Biochemist: The target is the YCII-related domain-containing protein from Dyadobacter sp. UC 10, and the binder is a nanobody. Residue numbers simply count along each chain.

Target sequence: MSMKKYLVLYKAPVGANKQMEGATAEQQVEGMKAWMDWAQKCGGRLVDMGQPLANGLSLSSTGSSSAHSQIAGFSILQVADMHEAESLMQGHPHLAWNAECRIELHETQPVPGM

Starting binder sequence: QVQLQESGGGLVQPGGSLRLSCIASGRTSSIGAMGWFRQVPGKERTFVSGIDIEDGTTYYVNSVKGRFTISRDRAKNTVYLQMNSLKPEDTAVYYCAALDKYTGLLYWGQGTQVTVSS

Every structure and every binding outcome discussed here is computed, taken from a structure prediction model's assessment of the interface, not measured. The first mutant carries two mutations: G to R at position 35 in CDR1 and L to Y at position 105 in CDR3. How would you characterise their joint impact on the bound state?

Structural biologist: The bound state is predicted to be strongly destabilised, so the working design remains the starting one. Binder G35 has only a marginal contact with target M32, while binder L105 sits among target Y10, W35, P52 and A72. In the mutant, neither new side chain is placed with confidence. Arginine brings bulk and charge, and tyrosine brings a larger ring with a polar hydroxyl; either could be poorly accommodated. With both changed at once, the blame can't be divided.

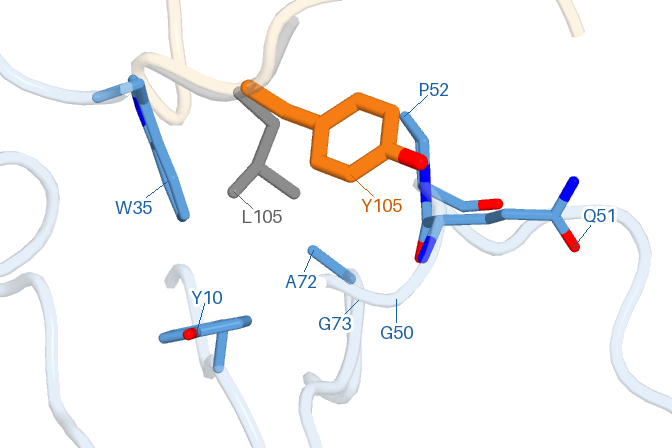
Close-up of L to Y at position 105, laid onto the earlier design's pose, with the old side chain in gray, the new one in orange and target residues Y10, W35, G50, Q51, P52, A72 and G73 in blue. Only one of the repeated predictions is pictured each time, with dashes for its possible hydrogen bonds; the text goes by what most predictions agree on, which may be fewer bonds.

Biochemist: Next is G to S at position 104, in CDR3. Does the binder bind the target better with this mutation?

Structural biologist: Yes, much better, according to the prediction, and serine is carried forward. Binder G104 offers the target only a backbone hydrogen bond to W35. Binder S104 keeps that bond, adds a hydrogen bond to target H94 and rests against target W97. A likely reason for the gain is that serine is small and polar, supplying a hydrogen-bonding group without much bulk.

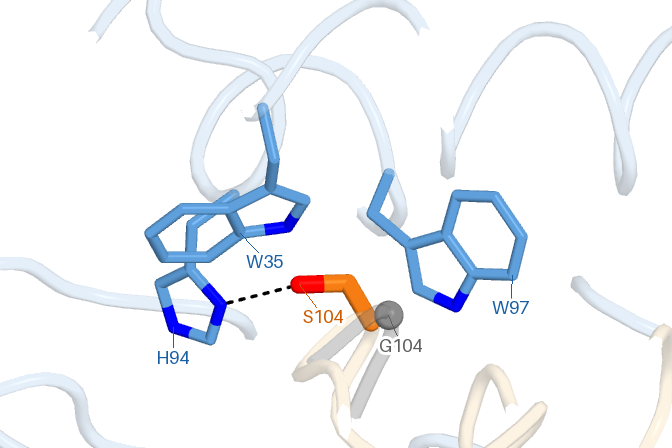
Close-up of G to S at position 104, with target residues W35, H94 and W97.

Biochemist: One position earlier in CDR3, take T to I at position 103. Does this variant enhance binding of the binder to the target?

Structural biologist: No, it is predicted to reduce binding by a large margin, and T103 stays. That threonine touches target A12 and A72 and makes a backbone hydrogen bond to target H94. The isoleucine has no reliable modelled position, so none of those contacts can be counted on. Isoleucine is somewhat larger and lacks the hydroxyl, which may be what this site tolerates poorly, though the contacts alone don't prove it.

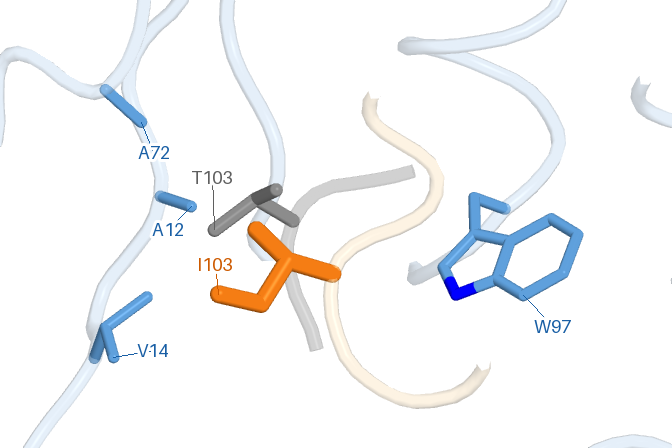
Close-up of T to I at position 103, with target residues A12, V14, A72 and W97.

Biochemist: Back to CDR1, with G to S at position 35 as a single mutation. How would you characterise its impact on the bound state?

Structural biologist: The bound state is predicted to be stabilised, a plain improvement, and the mutation joins S104 in the working design. Binder G35 scarcely reaches target M32, whereas S35 makes proper contact with it. Elsewhere, binder G32 and A33 gain backbone hydrogen bonds to target Q28, and A33 also meets target A25. In exchange, binder Y59 loses its contact with A25 and its hydrogen bond to the backbone of target E26. The small added side chain probably fills space beside M32 without crowding it.

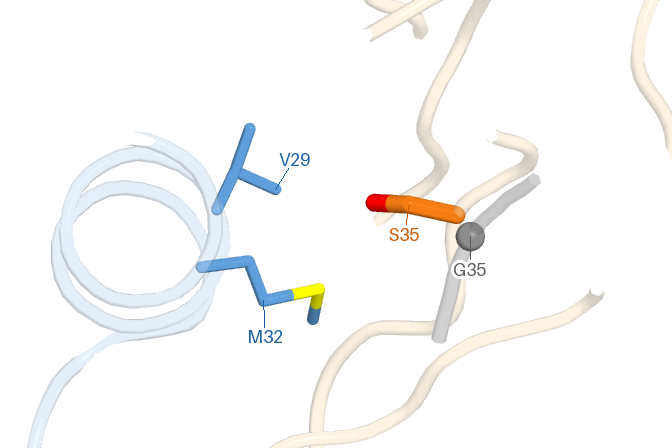
Close-up of G to S at position 35, with target residues V29 and M32.

Biochemist: Position 103 again, now T to K. Does the binder bind the target better with a lysine there?

Structural biologist: No, much worse by the prediction, so threonine is retained. In the working design, binder T103 lies against target A12 and holds its backbone hydrogen bond to target H94. The lysine's placement is uncertain, and those contacts are no longer dependable. Lysine is long and charged, a poor match for a small alanine neighbour. Isoleucine, bulky but uncharged, fares badly here too, so charge can't be the whole explanation.

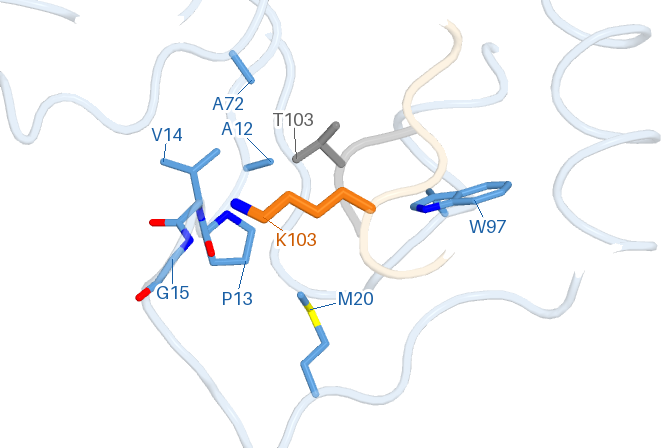
Close-up of T to K at position 103, laid onto the earlier design's pose, with target residues A12, P13, V14, G15, M20, A72 and W97.

Biochemist: Then L to V at position 105, which keeps the side chain hydrophobic but shortens it. Does this variant enhance binding of the binder to the target?

Structural biologist: No, it is predicted to reduce binding greatly, and L105 stays. The leucine touches target Y10, W35, P52, A72 and G73, a broad, mostly nonpolar surrounding. Valine has no confident position there. It is one carbon shorter, so it may fill the site less completely; being hydrophobic is evidently not enough in the model.

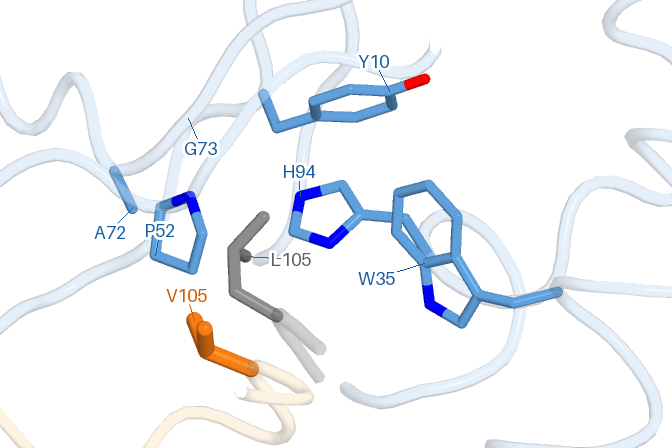
Close-up of L to V at position 105, laid onto the earlier design's pose, with target residues Y10, W35, P52, A72, G73 and H94.

Biochemist: The neighbouring leucine is also in CDR3. How would you characterise the impact of L to I at position 106 on the bound state?

Structural biologist: The bound state is predicted to be essentially unaltered, and the working design keeps its leucine. Both binder L106 and its isoleucine replacement lie against target M32 and W35. Around them, binder T103 gains contact with target A72, while binder K101 loses its contact and backbone hydrogen bond with target A23. Isoleucine and leucine are equally large and similarly hydrophobic, which fits the small effect.

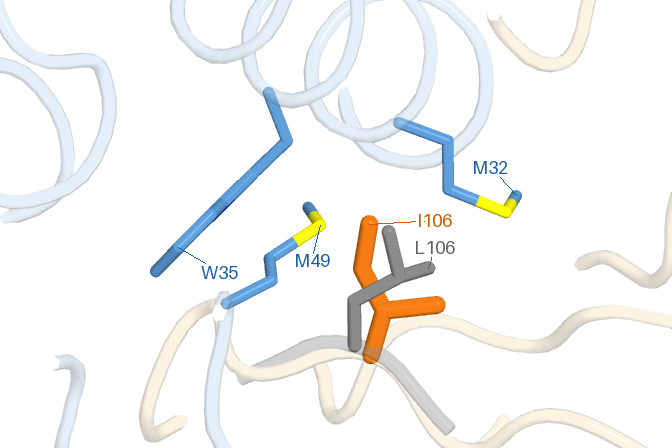
Close-up of L to I at position 106, with target residues M32, W35 and M49.

Biochemist: Now S to W at position 104, a large aromatic in place of the serine. Does the binder bind the target better?

Structural biologist: No, much worse in the prediction, and S104 is kept. The serine combines a backbone hydrogen bond to target W35, a hydrogen bond to target H94 and contact with target W97. The tryptophan isn't confidently placed, so that whole set is in doubt. The likeliest problem is size: tryptophan is far bulkier than the serine it replaces.

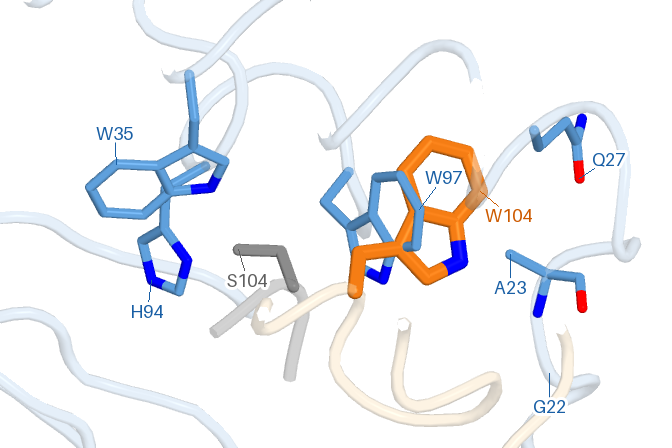
Close-up of S to W at position 104, laid onto the earlier design's pose, with target residues G22, A23, Q27, W35, H94 and W97.

Biochemist: And the smallest option at the same site, S to G at position 104, with S35 still present? Does this variant enhance binding of the binder to the target?

Structural biologist: No, it is predicted to reduce binding sharply, so serine remains. Glycine preserves the backbone hydrogen bond to target W35 but gives up the hydrogen bond to H94 and the contact with W97. Binder Y102 picks up a backbone hydrogen bond to W97, and binder L105 loses touch with target G73. The simplest inference is that the serine side chain itself matters.

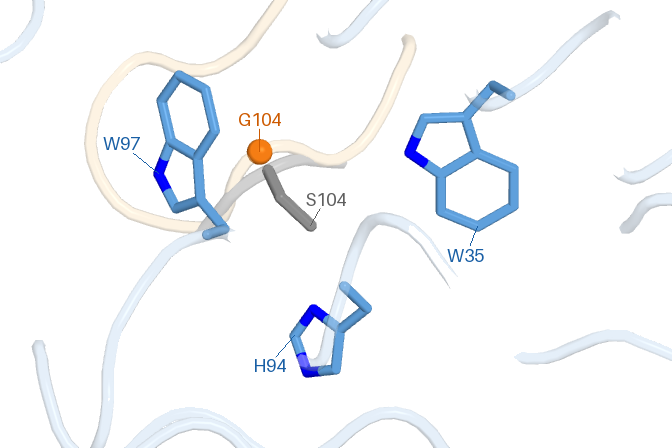
Close-up of S to G at position 104, with target residues W35, H94 and W97.

Biochemist: A double mutant in CDR1 comes next: A to T at position 33 with S to V at position 35. How would you characterise the impact on the bound state?

Structural biologist: The bound state is predicted to be strongly destabilised, and A33 and S35 both stay. Yet the contacts look respectable. Binder T33 keeps the backbone hydrogen bond to target Q28, adds another hydrogen bond to it and reaches target M32, though it loses A25. Binder V35 still touches M32, while binder Y59 loses target E26. These changes don't account for so large a drop, and the pair can't be separated.

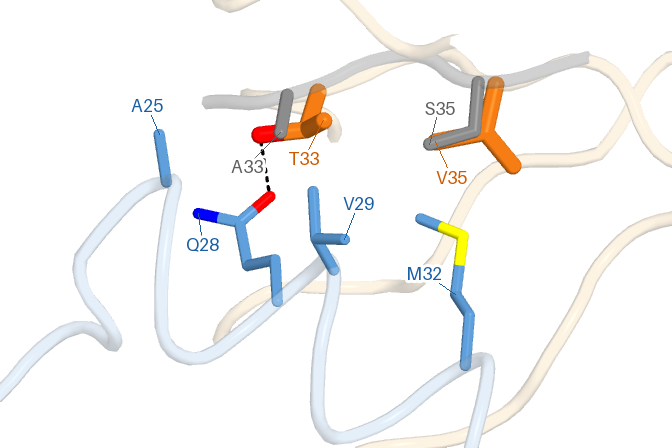
Close-up of A to T at position 33 and S to V at position 35, with target residues A25, Q28, V29 and M32.

Biochemist: Return to position 104 with S to V, a modest hydrophobic side chain. Does the binder bind the target better with it?

Structural biologist: No, much worse is the prediction, and S104 holds its place. The valine's position is uncertain, so the serine's contacts with target W35, H94 and W97 can't be assumed to survive. Valine has no group to replace serine's hydrogen bond to H94, which may be the main loss.

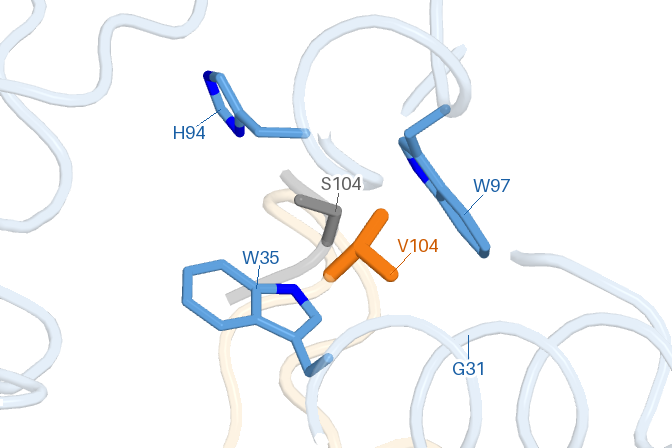
Close-up of S to V at position 104, with target residues G31, W35, H94 and W97.

Biochemist: What about Y to N at position 102, in CDR3? Does this variant enhance binding of the binder to the target?

Structural biologist: No, binding is predicted to be about the same, and the working design keeps Y102. That tyrosine touches only target G22. Asparagine has only glancing contacts, spread over target A12, P13, A16, K18, Q19 and M20. Binder K101 loses its contacts with target G22 and A23, while binder T103 gains A72. Since the tyrosine contributes few contacts, its loss plausibly costs little.

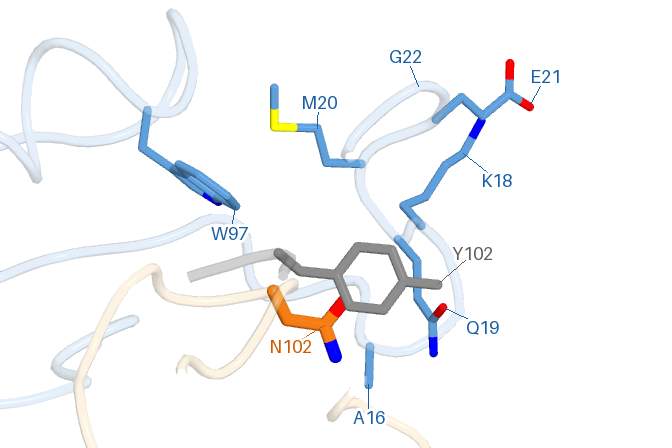
Close-up of Y to N at position 102, with target residues A16, K18, Q19, M20, E21, G22 and W97.

Biochemist: The same position features in another double mutant: Y to R at position 102, with I to T at position 31 in CDR1. How would you characterise the impact on the bound state?

Structural biologist: The bound state is predicted to be stabilised, a plain gain, and both mutations are carried forward. Binder R102 forms a hydrogen bond to the backbone of target P13 and lies against target M20, replacing the tyrosine's contact with G22. Position 31 only grazes target Q28 before and after. Arginine's long, polar side chain probably helps it make the new contacts, but without either mutation alone, the credit isn't settled. Nearby, binder E44 gains target A39 and T103 gains A72, while K101 loses G22 and its backbone hydrogen bond to A23.

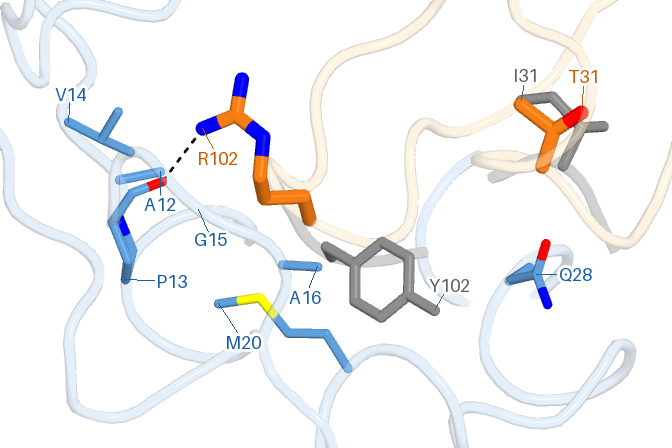
Close-up of Y to R at position 102 and I to T at position 31, with target residues A12, P13, V14, G15, A16, M20 and Q28.

Biochemist: With those in place, try T to F at position 31 together with S to L at position 104. Does the binder bind the target better?

Structural biologist: No, much worse according to the prediction, so T31 and S104 remain. Neither new side chain is confidently positioned. Binder T31 has little contact to lose, whereas S104 has its hydrogen bond to target H94 and its contact with W97. Leucine can't make that side-chain hydrogen bond, a plausible cause, but phenylalanine's share is unknown.

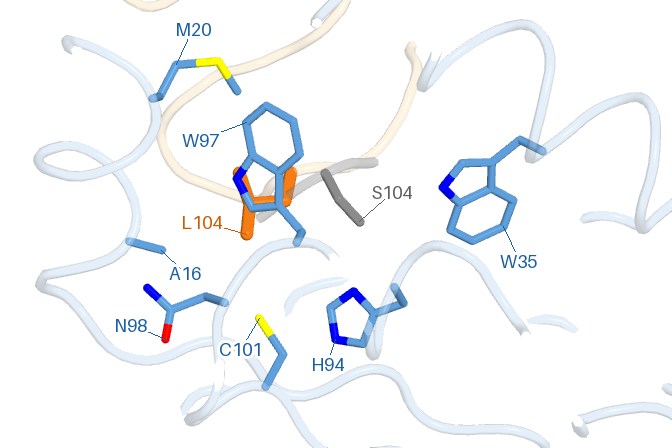
Close-up of S to L at position 104, with target residues A16, M20, W35, H94, W97, N98 and C101.

Biochemist: S to G at position 104 deserves another look, now that R102 and T31 are present. Does this variant enhance binding of the binder to the target?

Structural biologist: No, it is again predicted to reduce binding by a wide margin, and serine stays. The backbone hydrogen bond to target W35 survives, but the links to H94 and W97 vanish. Binder E44, K101 and L105 also lose contact with target A39, A23 and G73 respectively. The new neighbours evidently don't compensate for the missing serine side chain.

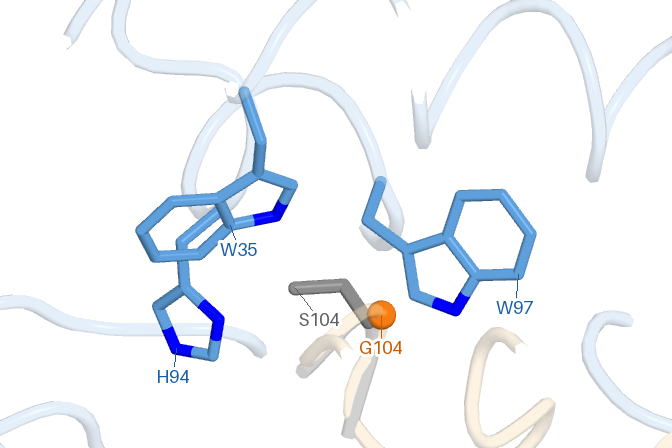
Close-up of S to G at position 104 in the later working design, with target residues W35, H94 and W97.

Biochemist: Consider L to S at position 105, small and polar. How would you characterise its impact on the bound state?

Structural biologist: The bound state is predicted to be heavily destabilised, and L105 is retained. Of the leucine's five target neighbours, Y10, W35, P52, A72 and G73, the serine touches only P52. A short, polar side chain likely leaves this largely nonpolar site underfilled.

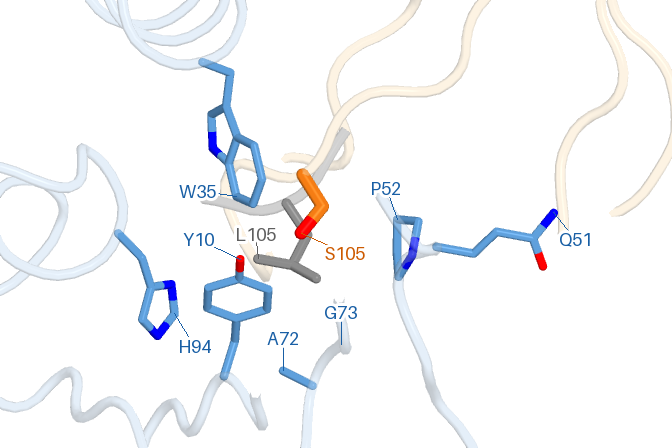
Close-up of L to S at position 105, with target residues Y10, W35, Q51, P52, A72, G73 and H94.

Biochemist: Finally, both leucines become aromatic: L to F at position 105 and L to F at position 106. Does the binder bind the target better?

Structural biologist: No, much worse in the prediction, and both leucines stay. Neither phenylalanine has a confident position, so the contacts of binder L105, and those of L106 with target M32 and W35, are all in doubt. The larger, rigid rings may not fit where leucines do, but the test doesn't show which one does the harm.

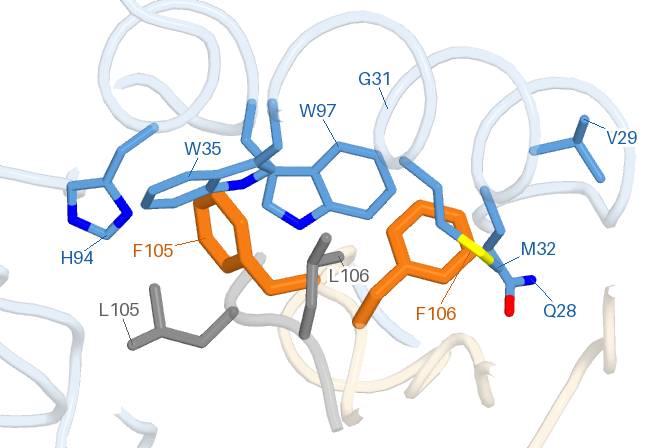
Close-up of L to F at positions 105 and 106, laid onto the earlier design's pose, with target residues Q28, V29, G31, M32, W35, H94 and W97.

Biochemist: Which design is the overall best, then?

Structural biologist: It is the one carrying T31, S35, R102 and S104, predicted to bind far better than the start, with a confidently modelled interface.

Final binder sequence: QVQLQESGGGLVQPGGSLRLSCIASGRTSSTGAMSWFRQVPGKERTFVSGIDIEDGTTYYVNSVKGRFTISRDRAKNTVYLQMNSLKPEDTAVYYCAALDKRTSLLYWGQGTQVTVSS

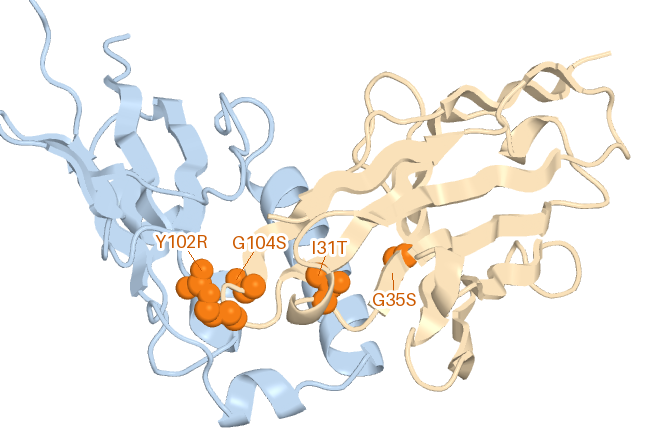
The whole final complex, with the target in pale blue, the binder in pale orange and the side chains that differ from the start as orange spheres.

Biochemist: What does this target want from a binder?

Structural biologist: The predictions favor a CDR3 centred on positions 103 to 106. Position 104 wants serine: it answers target H94 and W97, while glycine lacks those contacts and valine and tryptophan also fail. Position 105 wants leucine, to fill the site formed by target Y10, W35, P52, A72 and G73; valine and serine each fail alone. Position 103 favors threonine over isoleucine or lysine. Position 106 needs a hydrophobic side chain against target M32 and W35, and leucine and isoleucine serve equally well.

At the edge, position 102 tolerates asparagine as well as tyrosine. Arginine, reaching target P13 and M20, looks promising, though it is tested only alongside T31. In CDR1, serine at position 35 suits target M32 better than glycine does. Arginine and valine there appear only in failing double mutants, so caution about larger side chains is reasonable but unproven, as it is for threonine at position 33.

The predictions therefore advise against bulk or lost polarity at 104, and against trimming or adding polarity at 105. They also warn that keeping contacts is no guarantee: the double mutant at 33 and 35 keeps most of its own and still falls far behind.